A binder for this site on streptogramin A acetyltransferase, a bacterial antibiotic-resistance enzyme, has to cover nonpolar strand side chains and exposed glycine backbone while accommodating the lysines and aspartates around them. The binder here is a 123-residue nanobody, numbered sequentially along its chain rather than by an antibody scheme. All structures and binding outcomes are computed predictions, not measurements.

Target sequence: MAVFLVRMNGLIKKIFKKKEIKEVTTEPPFFTKDVYNNLPYIIGDYTYGKPIVLHWGEKANLYIGKFCSIADNVTIFLGGNHRTDWVSTYPFNVLTDFFPEAGEITGHPSTKGDVIIGNDVWIGHGATILSGVKIGDGAVVGAGAVVTKDVLPYEIVAGNPAKHIKMRFNEEQVSKLLDIKWWDWPVDKIKLNVFLLTSSNLENFIENHTQCNSE

Starting nanobody: QVQLVESGGGLAKPGGSLRLSCVATGTFFELLPMGWYRQAPGKDRELVAEISKGGNINYADSVKGRFTISRDDAKNAVYLQMSDLKSEDTAVYYCNILEIKRKKNGFRWTEYWGQGTRVTVSS

At the start, the binder's CDR3 loop lies across target Tyr63, Ile116 and the stretch from Lys134 to Asp137. CDR1 also reaches Tyr63, while CDR2 meets target Thr111 and Lys112 and forms a salt bridge from its Glu50 to target Lys134. Each trial changes the binder and is compared with the template, the best design so far.

Trial 1 changes Leu32 to Gly and Arg108 to Ser. Leu32 rests against target Tyr63, and Arg108 grazes target Asp184. The variant's predicted engagement with the target fades. Gly32 has no stable contact, Ser108 only brushes target Ile42, Gly44 and Lys66, and binder Trp109 loses target Ile135 and Asp137. Uncovering the tyrosine plausibly costs something, but the two changes cannot be separated.

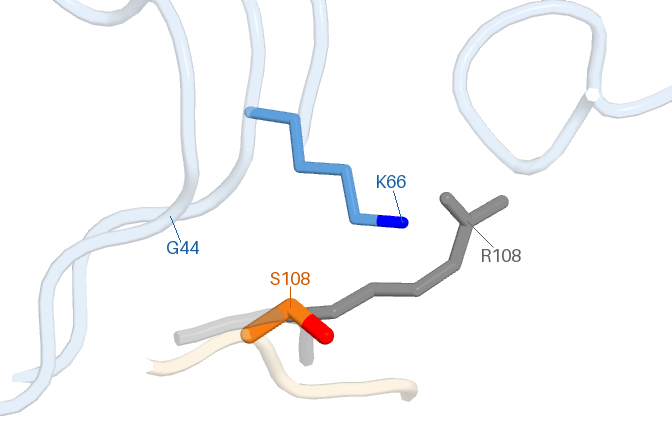
Arg108 to Ser near target Gly44 and Lys66, with the old binder laid onto the new pose, the old side chain gray, the new one orange and target residues blue. Only one of the repeated predictions is pictured each time, with dashes for its possible hydrogen bonds; some don't hold up in repeat predictions, and the text doesn't count them.

Trial 2 changes Arg102 to Val, where the arginine only skims target Ile42 and Tyr63. With this change, the binder is predicted to bind better, and the variant becomes the template. Val102 settles against Ile42, although binder Leu98 eases off target Ile116 and Trp109 leaves target Ile135. A compact hydrocarbon probably suits the isoleucine better than a long, charged chain does. In this template, binder Arg108 also forms a salt bridge with target Asp184.

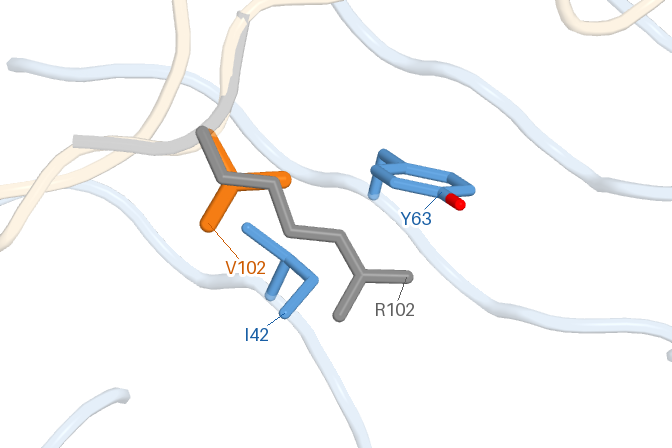
Arg102 to Val, with target Ile42 and Tyr63.

Trial 3 changes Arg108 to Tyr and Trp109 to Tyr. Arg108 pairs with target Asp184, while Trp109 covers target Ile116, Gly118 and Gly136 and hydrogen-bonds to Asp137. The changes seem to hurt predicted binding. Tyr108 still touches Asp184 but cannot form a salt bridge. Tyr109 keeps Gly118 and the hydrogen bond but misses Ile116 and Gly136. The lost charge, the smaller ring or both may be responsible.

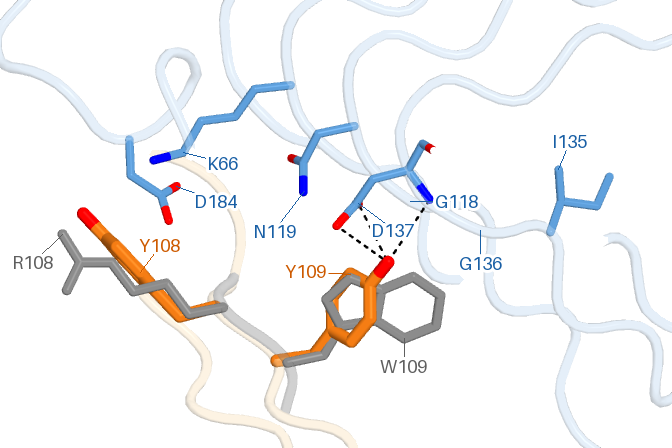
Arg108 to Tyr and Trp109 to Tyr, with target Gly118, Gly136, Asp137 and Asp184.

Trial 4 changes Asn105 to Thr and Phe107 to Trp. Asn105 makes a backbone-to-backbone hydrogen bond with target Asp45, and Phe107 nestles among target Ile42, Tyr63, Ile64, Gly65 and Ile116. The binder's modelled hold loosens sharply. No reliable pose emerges, so new contacts cannot be read. An indole may be too large for the phenyl ring's niche, or branched threonine may distort the loop.

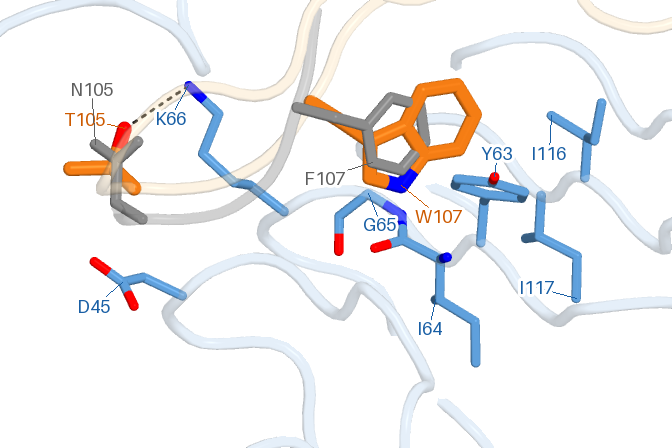
Asn105 to Thr and Phe107 to Trp, with target Asp45, Tyr63, Gly65 and Ile116.

Trial 5 changes Leu98 to Pro and Phe107 to Tyr. Leu98 lightly touches target Ile116 and Lys134, and Phe107 fills the niche beside target Tyr63. The pair is predicted to be strongly affinity-reducing, and the binder's placement becomes uncertain. Proline removes a backbone hydrogen-bond donor at the base of CDR3, while tyrosine brings a hydroxyl into a largely nonpolar space. Either could be disruptive.

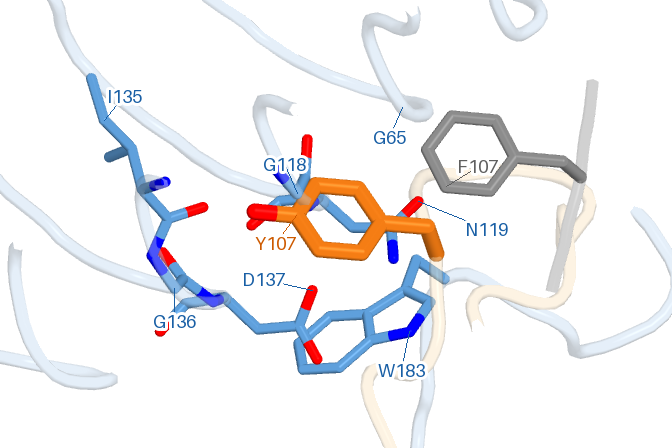
Phe107 to Tyr, with the variant laid onto the earlier pose, near target Gly65, Gly118 and Asp137.

Trial 6 changes Asn105 to Tyr and Arg108 to Ala, whose original residues meet target Asp45 and Asp184, respectively. The variant's computed affinity decreases. Tyr105 preserves the backbone bond and contact with Asp45, but Ala108 has no steady partner, and binder Lys104 loses a backbone hydrogen bond to target Lys33. These missing polar links are a plausible cause, though neither change is tested alone.

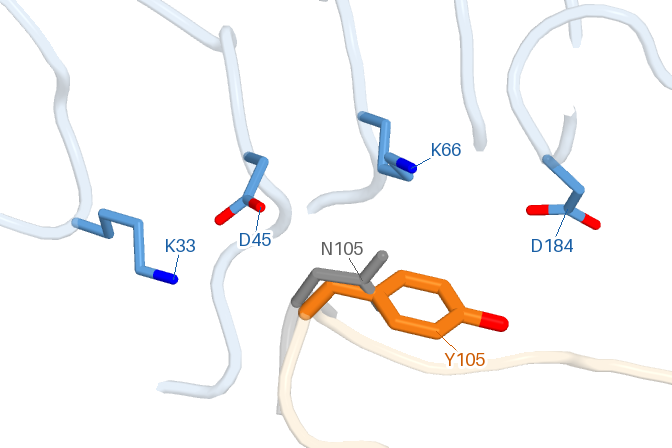
Asn105 to Tyr, with target Lys33, Asp45, Lys66 and Asp184.

Trial 7 changes Ile57 to Thr, at a CDR2 position with no stable target contact. Predicted engagement remains about steady, and the template stays. Thr57 just reaches target Lys112, binder Glu50 comes near the like-charged target Asp150, and the Arg108 salt bridge disappears. That bridge can evidently be lost at little net cost, which cautions against blaming it alone for earlier results.

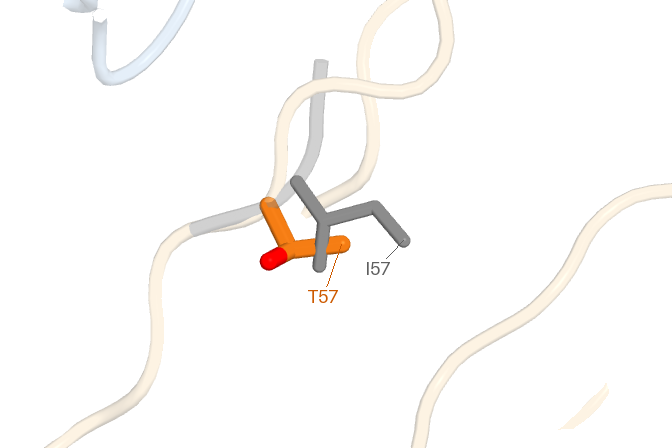
Ile57 to Thr, with no target residue close enough to be drawn.

Trial 8 changes Ser52 to Gly and Ile57 to Ala. Neither original residue has a steady partner on the target. If both changes are made, the binder is expected to bind worse. The new residues make no lasting contact either, but binder Glu50 approaches target Asp150 and the bond from Lys104 to target Lys33 is lost. Trimming both side chains may leave CDR2 less well supported.

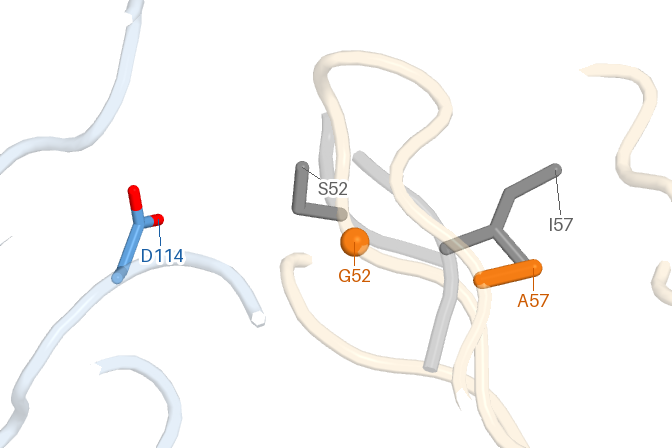
Ser52 to Gly and Ile57 to Ala, with target Asp114.

Trial 9 changes Gly54 to Ala and Glu111 to Thr. Gly54 has no stable contact, and Glu111 grazes target Lys134. The changes seem to help predicted binding, and both enter the template. Ala54 leans on target Lys59, while the binder's new Thr111 makes no steady contact. Binder Leu98 regains target Ile116, and Trp109 regains target Ile135. The added methyl may exploit the lysine's hydrocarbon stem, but credit belongs to the pair.

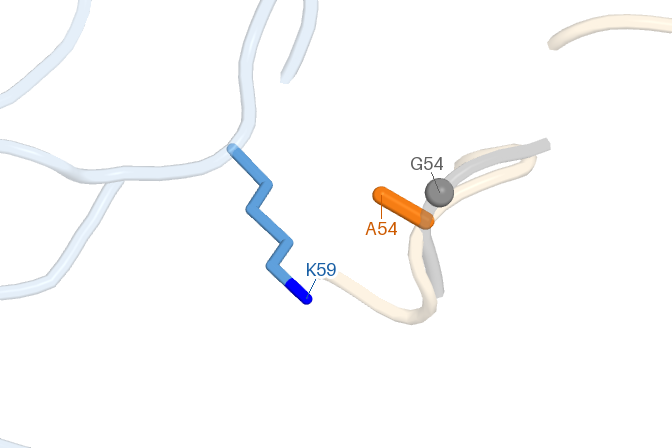
Gly54 to Ala, with target Lys59.

Trial 10 changes Trp109 to Asn. The tryptophan spans target Ile116, Gly118, Ile135 and Gly136 and hydrogen-bonds to Asp137. The binder's predicted hold loosens. Asn109 retains only a glancing contact with Ile116. Glycines leave the target backbone open to a broad, flat ring, and a small amide probably cannot both cover that surface and reach the aspartate.

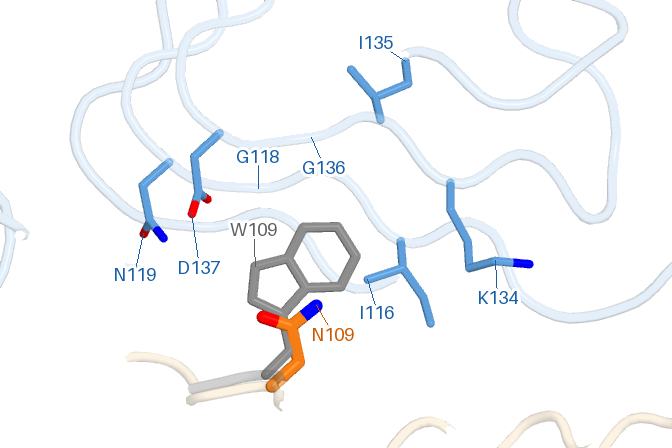
Trp109 to Asn, with target Ile116, Gly118, Ile135, Gly136 and Asp137.

Trial 11 changes Leu32 to Gly and Asn56 to Asp. Leu32 lies against target Tyr63, and Asn56 against target Thr111 and Gly113. The computed effect is affinity-reducing. Gly32 again loses the tyrosine, Asp56 keeps only Thr111, and binder Leu98 slips off target Ile116. Thinner coverage on both loops could explain the result.

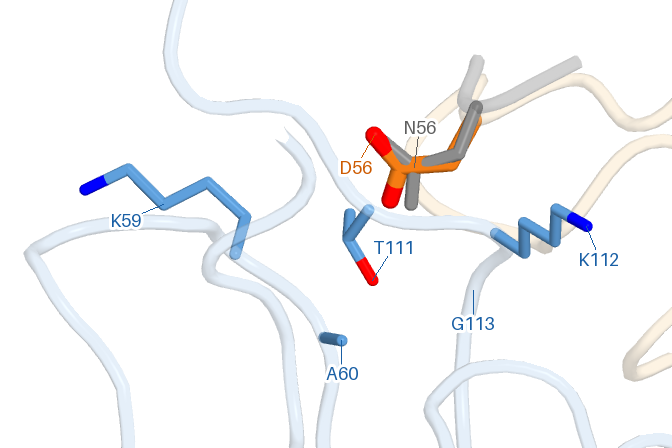
Asn56 to Asp, with target Lys59, Thr111, Lys112 and Gly113.

Trial 12 changes Asn58 to Lys and Ile100 to Trp. Asn58 touches target Lys112, and Ile100 touches target Tyr63. Predicted affinity decreases steeply, with no dependable pose to inspect. Lys58 would put positive charge beside a target lysine, and Trp100 could crowd the space around the tyrosine. Both explanations remain inferences.

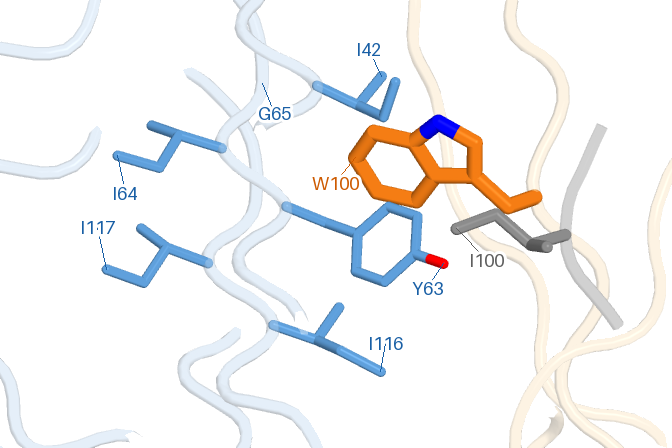
Ile100 to Trp, with target Ile42, Tyr63 and Ile116.

Trial 13 changes Leu32 to Phe and Leu98 to Pro. These leucines contact target Tyr63 and Ile116, respectively. Modelled engagement fades markedly. Phe32 fails to keep the tyrosine, and Pro98 meets target Lys134 instead of Ile116. Binder Trp109 picks up target Ile117 and Lys134 but loses its hydrogen bond to Asp137. Both variants containing Pro98 fare very poorly, suggesting that it distorts CDR3, although each carries another change.

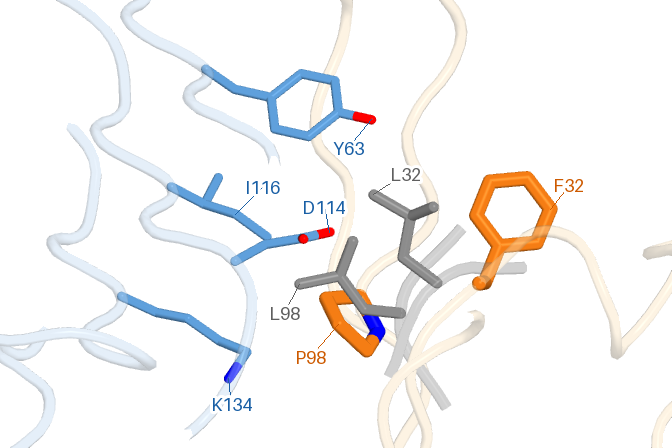
Leu32 to Phe and Leu98 to Pro, with target Tyr63, Ile116 and Lys134.

Trial 14 changes Ile100 to Glu and Phe107 to His. Both original residues touch target Tyr63, and Phe107 also reaches the neighbouring isoleucines. With these changes, the binder is predicted to bind far worse, and its pose is unresolved. Burying a carboxylate and a polar imidazole here would probably cost hydration with little in return.

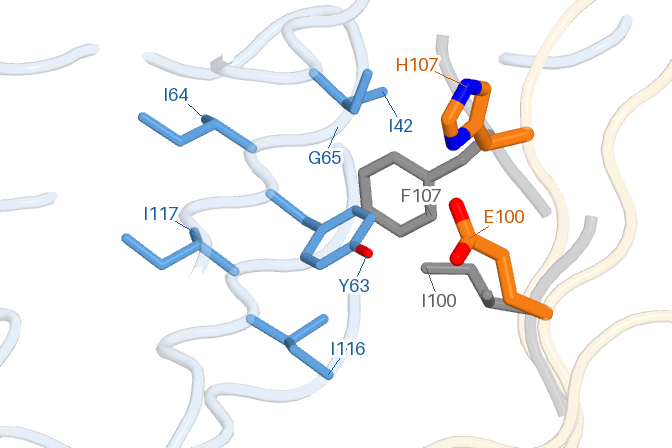
Ile100 to Glu and Phe107 to His, with the variant laid onto the earlier pose, near target Ile42, Tyr63 and Ile116.

Trial 15 changes Phe107 to Leu, replacing the ring that sits among target Ile42, Tyr63, Ile64, Gly65 and Ile116. This single change seems to hurt predicted binding severely, leaving no trustworthy pose. Leucine is also nonpolar, so hydrophobicity alone appears insufficient. The niche probably needs the flat shape and reach of a phenyl ring.

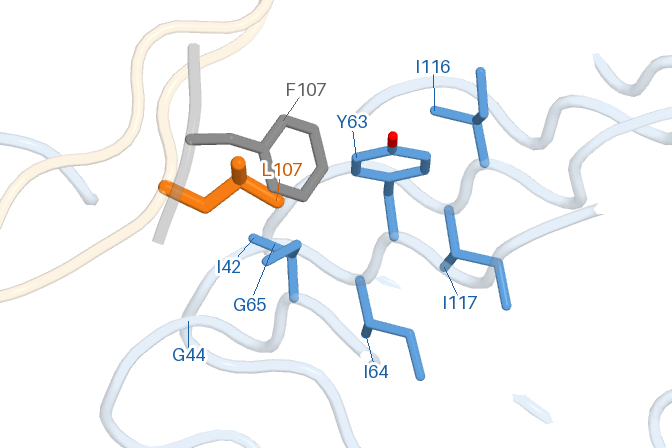
Phe107 to Leu, with target Ile42, Tyr63, Ile64, Gly65 and Ile116.

Trial 16 changes Phe107 to Tyr in that same niche, this time alone. The computed hold loosens, though less drastically than with leucine. Tyr107 keeps the phenylalanine's contacts and adds a hydrogen bond to the backbone of target Ile117, while binder Trp109 gains target Lys134. The retained ring likely preserves the pose, but the new bond may not repay the cost of stripping water from the hydroxyl.

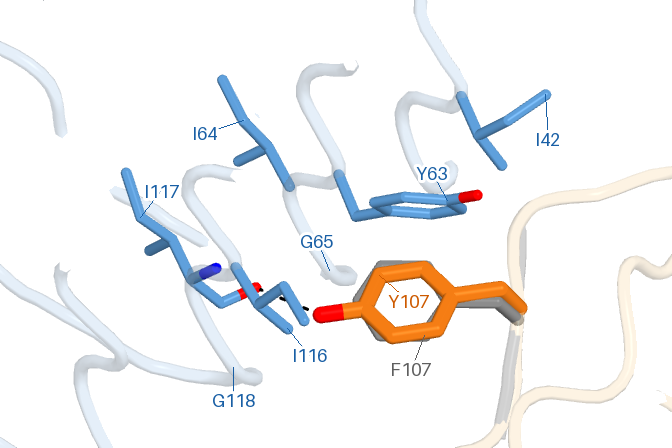
Phe107 to Tyr, with target Tyr63, Gly65, Ile116 and Ile117.

Trial 17 changes Phe29 to Glu and Leu31 to Ile, at CDR1 positions with no steady target contact. The pair is predicted to be affinity-enhancing, and both changes enter the template. Neither new residue engages the target, and the only added contact is between binder Arg108 and target Asp184. The contacts do not explain the gain well, although an indirect effect on loop shape is possible.

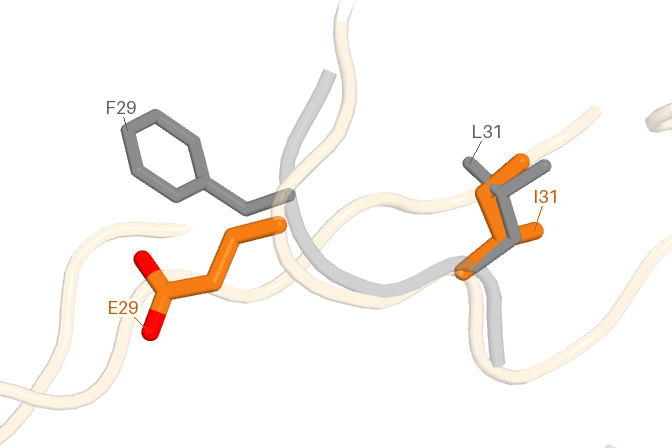
Phe29 to Glu and Leu31 to Ile, with no target residue close enough to be drawn.

Trial 18 changes Asn56 to Asp and Asn105 to Leu. Asn56 meets target Thr111 and Gly113, and Asn105 bonds through its backbone to target Asp45. The variant's predicted affinity decreases. Leu105 preserves that bond and contact, whereas Asp56 again loses Gly113. The repeated loss suggests that a neutral amide fits position 56 better, but the leucine may also contribute.

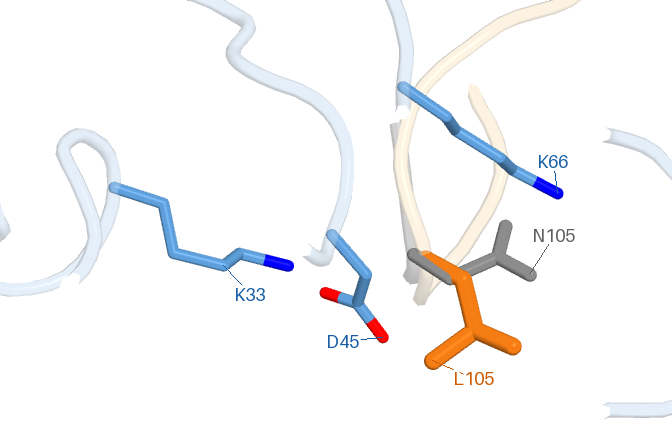
Asn105 to Leu, with target Lys33, Asp45 and Lys66.

The best design is the template from trial 17, which carries Phe29 to Glu, Leu31 to Ile, Gly54 to Ala, Arg102 to Val and Glu111 to Thr. It is predicted to bind far better than the start, with a confidently modelled interface.

Final nanobody: QVQLVESGGGLAKPGGSLRLSCVATGTFEEILPMGWYRQAPGKDRELVAEISKAGNINYADSVKGRFTISRDDAKNAVYLQMSDLKSEDTAVYYCNILEIKVKKNGFRWTTYWGQGTRVTVSS

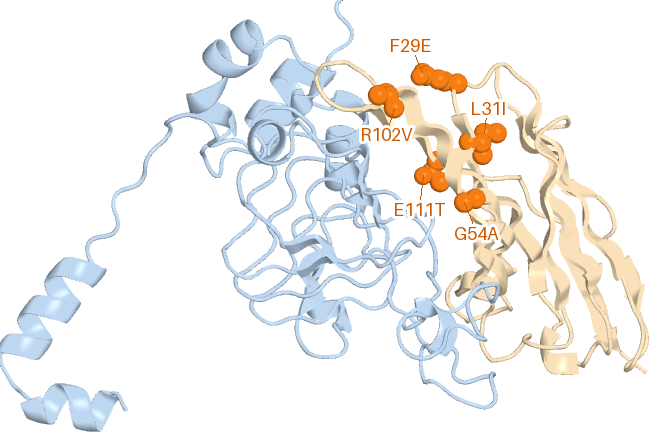
The whole final complex, with the target pale blue, the binder pale orange and side chains that differ from the start as orange spheres.

The predictions favor an interface built around two binder aromatics: Phe107 in the niche among target Ile42, Tyr63 and Ile116, and Trp109 across target Gly118 and Gly136, hydrogen-bonded to Asp137. Around them, they favor aliphatic side chains, with Val102 on target Ile42, Leu32 and Ile100 on target Tyr63, and Leu98 on target Ile116. Among these aliphatic residues, only the valine's benefit is isolated.

At the rim, the favored design has a small Ala54 against target Lys59 and neutral Asn56 and Asn58 along target Thr111 to Gly113. Binder Glu50 pairs with target Lys134, and Arg108 with target Asp184, though that bridge is not always needed. Position 105 bonds to target Asp45 through its backbone, yet no replacement for its asparagine appears in an improved design.

The predictions argue most directly against replacing Phe107 or shrinking Trp109. On the weaker evidence of paired changes, they also disfavor proline at 98, bulk or charge at 100, glycine or phenylalanine at 32, aspartate at 56, lysine at 58, and trimming positions 52 and 57 together.